# Designing a minibinder against an ArsR family regulator

An arginine juts from a helix of the target, a bacterial DNA-binding transcriptional regulator of the ArsR family, beside a patch of strand residues. A 91-residue minibinder is modelled across this site. Every structure and binding effect here comes from computation, not experiment.

Target sequence: MHADKQTSTGASHGPADTAPLVELDSPTVELAAEVFGMLADATRVRIVLVLSTGEHAVNDLAEAVGKTPASVSQHLAKLRLARIVATRQEGTRVFYRLINGHARRLVADAIFQAEHSVAGVGGADAIPPHHRNDDARGPVTAGDSDA

Starting design: SELSERERERLREALRTFFEGLPDEEIDRRLASYSPEFGRALLRAMDQLAGLSEEERREFARAAMAAVNDIDFPDDEAKIRFLAELIEEFR

Computed backbone of the complex, before any changes:
Amino acid sequence: MHADKQTSTGASHGPADTAPLVELDSPTVELAAEVFGMLADATRVRIVLVLSTGEHAVNDLAEAVGKTPASVSQHLAKLRLARIVATRQEGTRVFYRLINGHARRLVADAIFQAEHSVAGVGGADAIPPHHRNDDARGPVTAGDSDA
Amino acid sequence: SELSERERERLREALRTFFEGLPDEEIDRRLASYSPEFGRALLRAMDQLAGLSEEERREFARAAMAAVNDIDFPDDEAKIRFLAELIEEFR
């Protein structure tokens, strides 16, 4: 049993109803691949998750993700170059934020997909809650195996 | 042991490059708080950054400024280690 009833009831209204969202040769396809490449790093995923709650300075982010400030600073620079995060300066303080909600949603969907794959296909009522209070980040940062 | 006049002037310019947007009073205050050892480490960091692209140098300076302004380092040795680590992360 799966939820094809909810997805199959969508009405078709135009000549492009079955077309993909963009053409396969669209330059946005390559830009999307760059976004996925930037998010293909566990530390950067964790940074996006923390920034989903609001603006944060470097020290807060380093503490939250369990990495050195130098490592987090470099990851933030990469995210800024990729236009995933922006900065705001207040006096001598610098705060980072997500530019918009898209990176948060991409990361959330990737986490849901990963949890669904581990839980297997147990049916619709077995959907793992990907917002459980397990907080996989907390216990992981207690390790000394940080590279 | 003490910084020469030339080293002090180079360090002021390097601090402006590292910490874009700092007022001159803040730069002078930071210089007064740094040991000659840390001052020379900053000059060396500037030399190592000469190989980055302009965009990368701006992002390095932004990252360094954010961290230095946010983190209370216990001493100059800790600041030197941070700078060395950050340069290696950017290389």

That arginine is the target's R80. The binder approaches mainly through its fourth and fifth helices. Each mutant is built on the current lead, initially the starting design, and compared with it.

## D70E

Q: Does the D70E mutant still hold onto the target as well as before?

A: No, it is predicted to hold on far less well. The binder's D70, in helix 4, hydrogen-bonds to the backbone of target N59 and forms a salt bridge with target R93. Glutamate keeps the charge but may be too long to do both. The mutant cannot be placed reliably on the target.

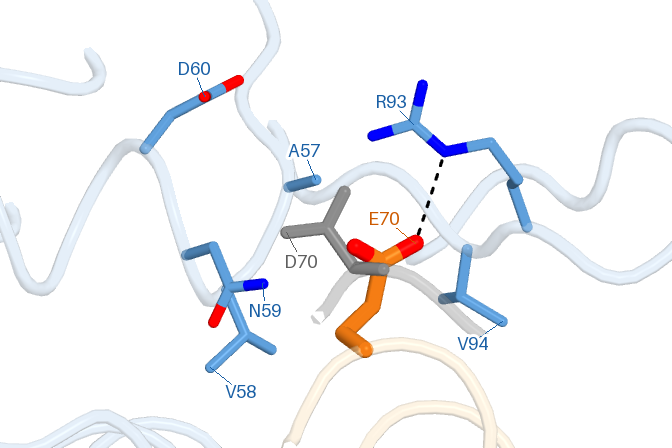
D70E near target N59 and R93, with the old side chain gray, the new one orange and target residues blue. Throughout, dashed lines are the polar contacts of just the one model drawn; only those that persist from model to model count as bonds in the text.

## A63Q + D70Y

Q: If the binder carried A63Q + D70Y, would its binding get stronger?

A: No, predicted binding would weaken sharply. In helix 4, the binder's small A63 rests against target S73, where glutamine would need more room, and tyrosine removes the charge that pairs with target R93. No dependable complex emerges, and either mutation could be responsible.

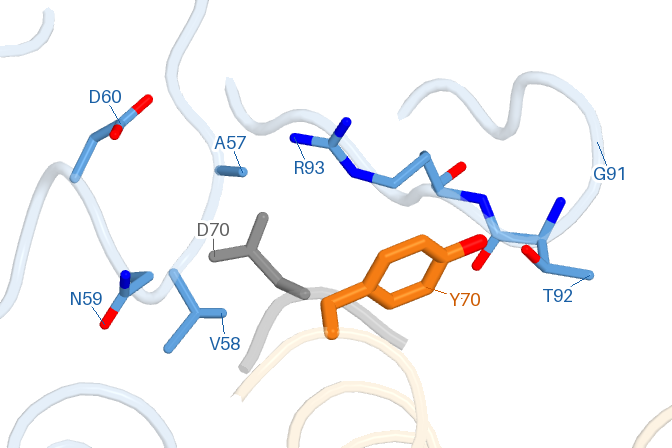
D70Y near target N59 and R93, overlaid on the current lead's pose.

## D70Y

Q: Would D70Y alone leave the binder binding any differently from the current lead?

A: Yes, far more weakly in the prediction. The binding arrangement is again uncertain, so this mutation does harm without A63Q. A bulky neutral ring probably cannot replace a short carboxylate between target N59 and R93.

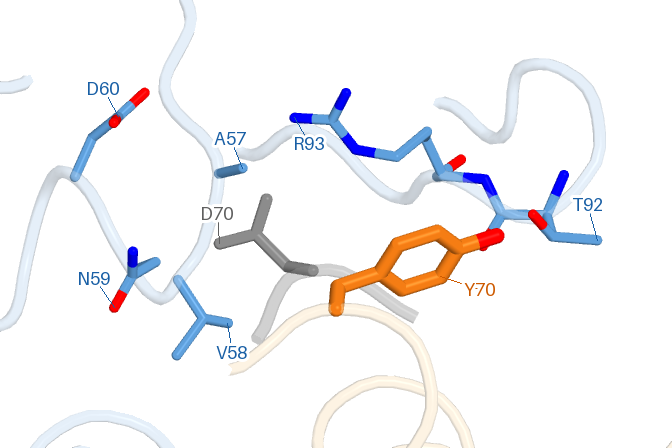
D70Y beside target A57, N59 and R93, overlaid on the current lead's pose.

## L22I + L86I

Q: Will L22I + L86I let the binder engage the target more strongly?

A: No, it is expected to engage much less strongly. The binder's L22 is a loop residue with no consistent target contact, while its L86, in helix 5, lies against target A70 and S73. Isoleucine branches closer to the backbone, which could disturb the fold or the fit. Without a trustworthy complex, the cause stays open.

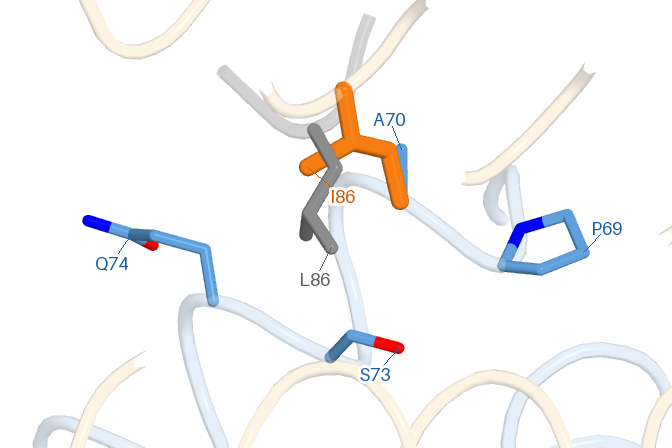
L86I near target A70 and S73, overlaid on the current lead's pose.

## A67Y

Q: Does the A67Y mutant hold onto the target as well as the current lead?

A: No, its modelled hold is far poorer. The binder's A67, in helix 4, only grazes target V58 and S73. The tyrosine mutant finds no convincing placement, suggesting that this gap does not comfortably take a large ring.

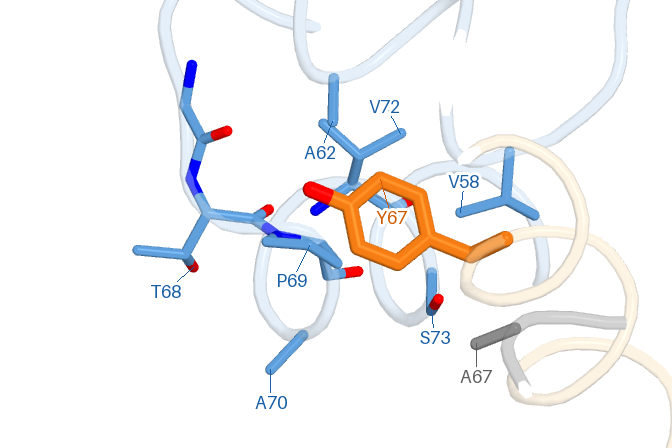
A67Y near target V58 and S73, overlaid on the current lead's pose.

## I71F + E89F

Q: If the binder carried I71F + E89F, would binding strengthen?

A: No, computed binding would fall steeply. The binder's loop residue I71 leans on target N59 and P69, and its E89, in helix 5, meets target A70, S71 and Q74. Phenylalanines may be too bulky for these spots, but the complex is too uncertain to show which one matters.

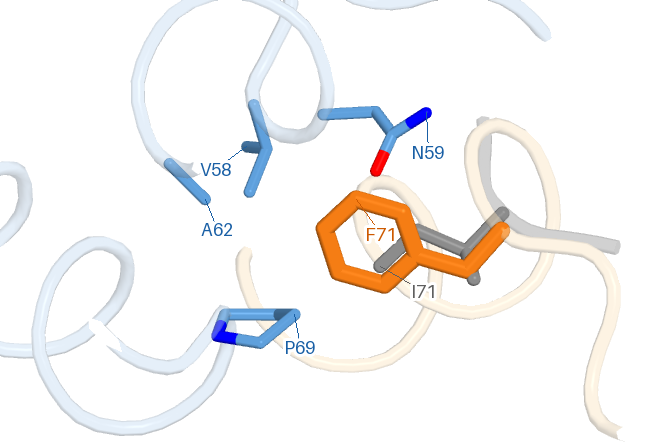
I71F near target N59 and P69, overlaid on the current lead's pose.

## E85D

Q: Would E85D change how the binder binds?

A: No, predicted binding is essentially the same. Both acids at this helix 5 position only brush target A70, so shortening the side chain has little to disturb. The starting design remains the current lead.

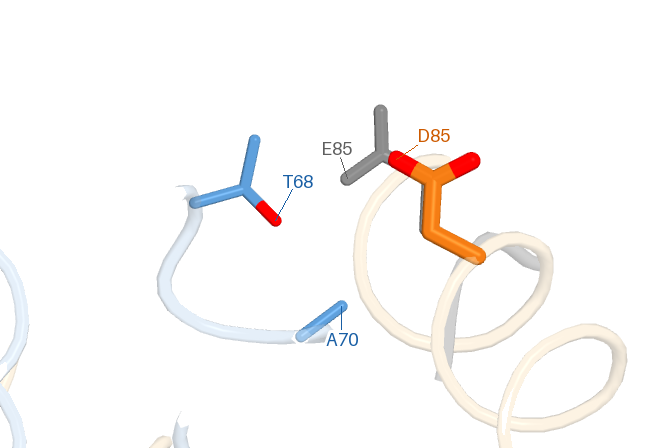
E85D beside target T68 and A70.

## R30Y + R62F

Q: Will R30Y + R62F let the binder engage the target more strongly?

A: Yes, much more strongly, according to the prediction. The binder's R62, in helix 4, puts a positive charge next to target R80. Phenylalanine removes that likely repulsion, stays against R80 and also reaches target T87 and V94. In helix 2, the binder's R30 has no lasting contact, whereas Y30 settles against target T92. Both may contribute, and both are carried forward in the new lead.

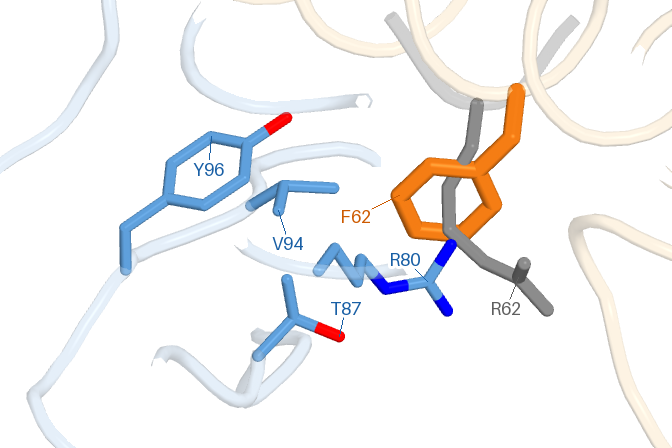
R62F among target R80, T87, V94 and Y96.

## E59K + F62E

Q: Does the E59K + F62E mutant hold on as well as the current lead?

A: No, it is predicted to hold on far less well. The binder's E59, in helix 4, forms a salt bridge with target R80 and touches L81. Lysine reverses that charge, while glutamate at binder position 62 removes the ring covering target R80, T87 and V94. Either loss could explain why no reliable complex forms in the model.

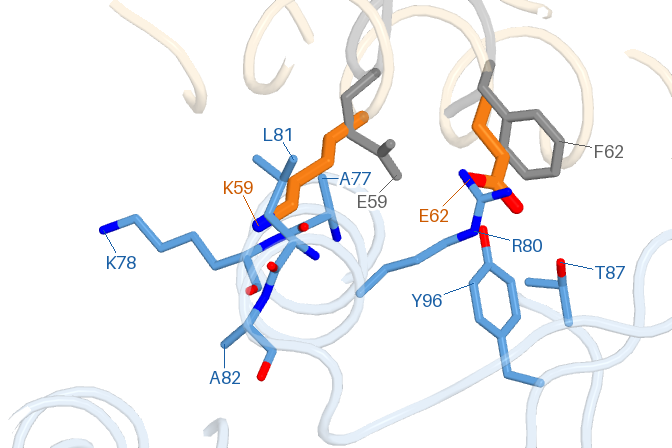
E59K + F62E near target R80, L81 and T87, overlaid on the current lead's pose.

## F18L + A67W

Q: If the binder carried F18L + A67W, would its binding get stronger?

A: No, modelled binding would weaken greatly. The binder's F18, in helix 1, touches target V94 and hydrogen-bonds through its backbone to target Q89. Leucine loses both and meets target R80 instead.

Unlike the small alanine, binder W67 presses against target V58, N59, A62 and P69 and hydrogen-bonds to S73. Binder F19 gains target Q89, while binder L86 loses target S73. The new contacts apparently do not repay the disruption, though the two mutations cannot be separated.

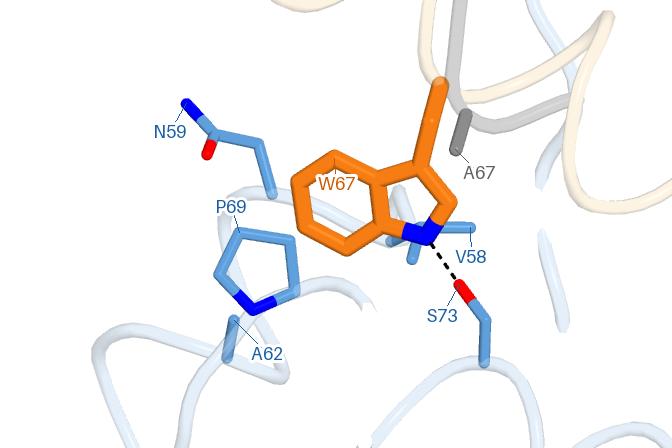
A67W among target V58, N59, A62, P69 and S73.

## D70E with Y30 and F62 present

Q: Would D70E leave this binder binding any differently from the current lead?

A: Yes, far more weakly in the model. Glutamate keeps the salt bridge to target R93 but loses aspartate's hydrogen bond to the target N59 backbone and its contact with A57. Binder E55, I71 and E89 also lose touch with target L81, N59 and A70, respectively. Charge alone seems insufficient here, and length appears to matter too.

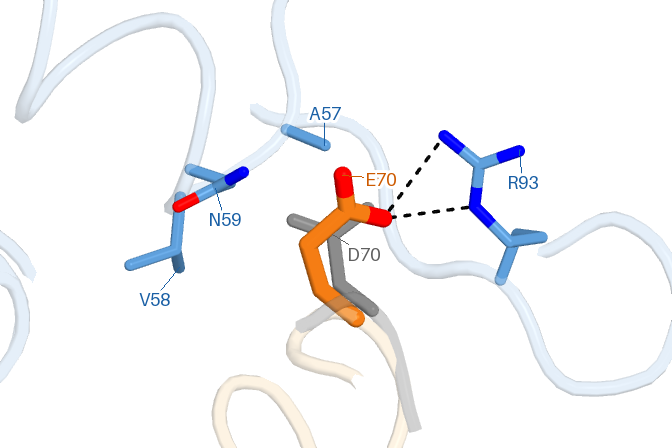
D70E beside target A57, V58, N59 and R93.

## F62I

Q: Will F62I let the binder engage the target more strongly?

A: No, predicted engagement is much weaker. Isoleucine only skims target R80 and does not reach T87 or V94. The binder shifts, and its N69 loses a hydrogen bond to the target T92 backbone. Being hydrophobic is apparently not enough, as this patch seems to need the breadth of a ring.

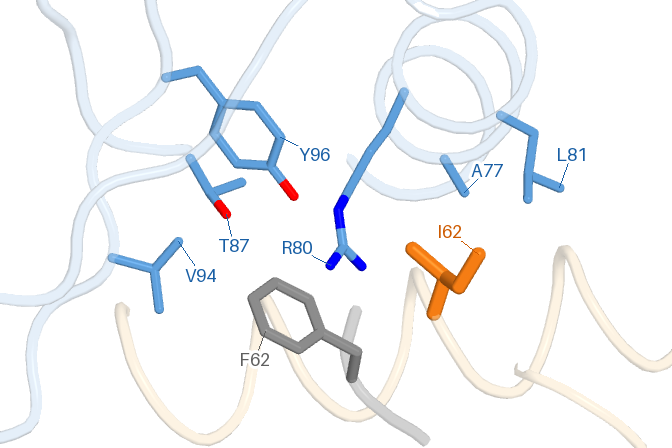
F62I near target R80, T87 and V94.

## E59R + F62Y

Q: Does the E59R + F62Y mutant keep the current lead's hold on the target?

A: No, its computed hold is far weaker. Binder Y62 keeps phenylalanine's contacts and adds a hydrogen bond to target T87. Binder R59 still touches target L81 but gives up the salt bridge to R80. The charge reversal is the likelier cause, although a cost from the tyrosine hydroxyl cannot be excluded.

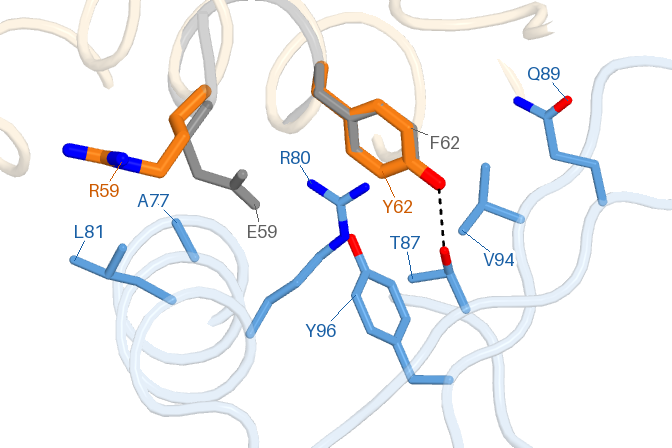
E59R + F62Y near target R80, L81, T87 and V94.

## F18Y

Q: If the binder carried F18Y, would its binding get stronger?

A: Yes, it is predicted to get stronger. Tyrosine preserves the contact with target V94 and the backbone hydrogen bond to target Q89, and its hydroxyl adds a hydrogen bond to the target T92 backbone. That added bond plausibly explains the gain. F18Y joins R30Y + R62F in the current lead.

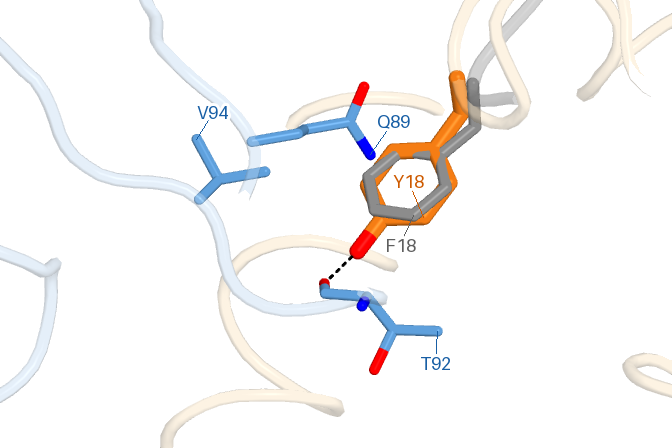
F18Y beside target Q89, T92 and V94.

## E59T + A66S

Q: Would E59T + A66S make the binder bind any differently?

A: Yes, it is expected to bind far more weakly. Binder T59 touches target A77 but loses the R80 salt bridge and the L81 contact. Nearby in helix 4, binder S66 keeps alanine's contact with target V94 and adds a hydrogen bond to Y96. Binder A63 gains a backbone hydrogen bond to target S73, while binder L86 moves from target S73 to Q74. The missing salt bridge may outweigh these gains, but serine's own effect is unknown.

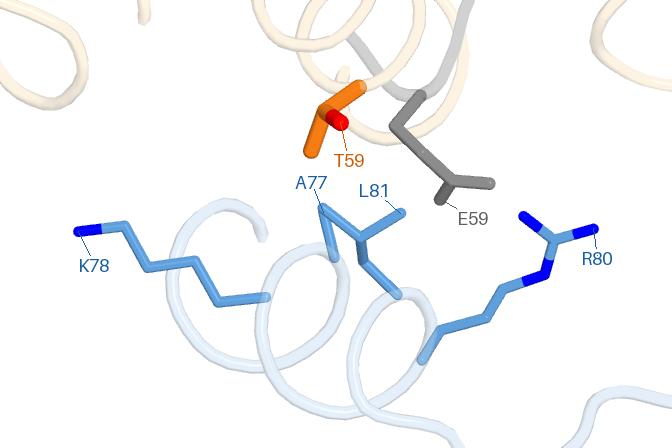
E59T near target A77, R80 and L81.

## E55D

Q: Will E55D let the binder engage the target more strongly?

A: No, about as strongly in the prediction. The shorter acid in helix 4 retains only a light touch on target L81, while binder E59 settles closer against target R80. The L81 contact seems dispensable or offset. The current lead keeps E55.

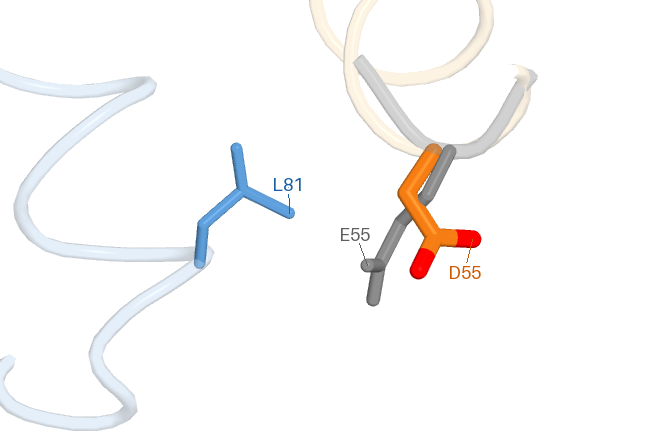
E55D beside target L81.

## F90Q

Q: Does the F90Q mutant still hold onto the target as well as before?

A: No, it is predicted to hold on less well. The binder's F90, in helix 5, covers target Q74 and A77. Glutamine stays against Q74 and hydrogen-bonds to it but loses A77, while binder E59 gains close contact with target R80. The polar bond probably does not replace the ring's nonpolar cover, and F90 is retained.

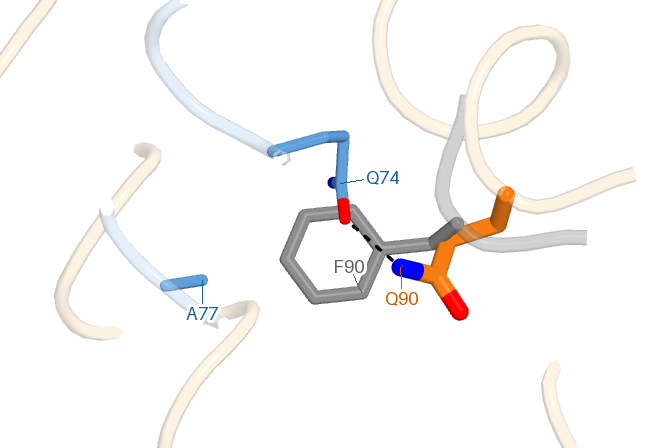
F90Q near target Q74 and A77.

## The resulting design

The best design overall carries F18Y + R30Y + R62F. It is predicted to bind far better than the start, with a confidently modelled interface.

Final sequence: SELSERERERLREALRTYFEGLPDEEIDRYLASYSPEFGRALLRAMDQLAGLSEEERREFAFAAMAAVNDIDFPDDEAKIRFLAELIEEFR

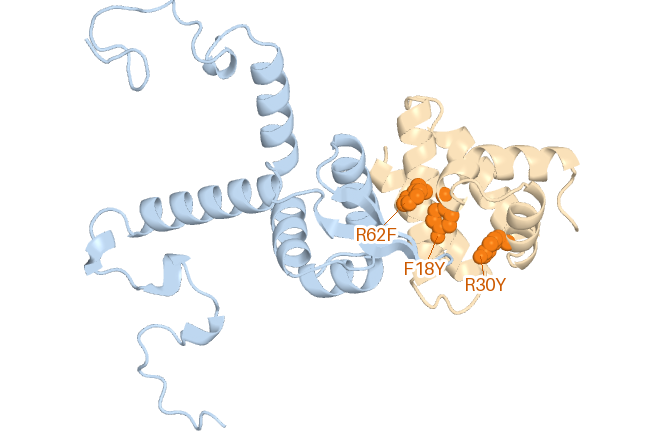
The final complex, with the target pale blue, the binder pale orange and the mutated side chains as orange spheres.

## What this target wants from a binder

Around target R80, the predictions favor an acid at binder position 59 and phenylalanine at 62, spanning target R80, T87 and V94. Isoleucine at 62 does poorly, as does every mutant that replaces E59, though each of those carries a second mutation. Positive charge here looks best avoided.

At binder position 70, they favor aspartate, which reaches both the target backbone at V58 and N59 and the charge of R93. Neither glutamate nor tyrosine substitutes.

Near target T92, they favor tyrosine at binder position 18 for its hydrogen bond. Binder Y30 also touches T92, but its separate contribution is untested.

Along the target helix from P69 to A77, they favor phenylalanine over glutamine at binder position 90, with binder I71, F82, L86 and E89 supplying further contacts. Large rings at binder position 67 look unfavorable, while positions 55 and 85 tolerate a shorter acid. Throughout, the predictions favor new contacts that leave the existing anchors intact.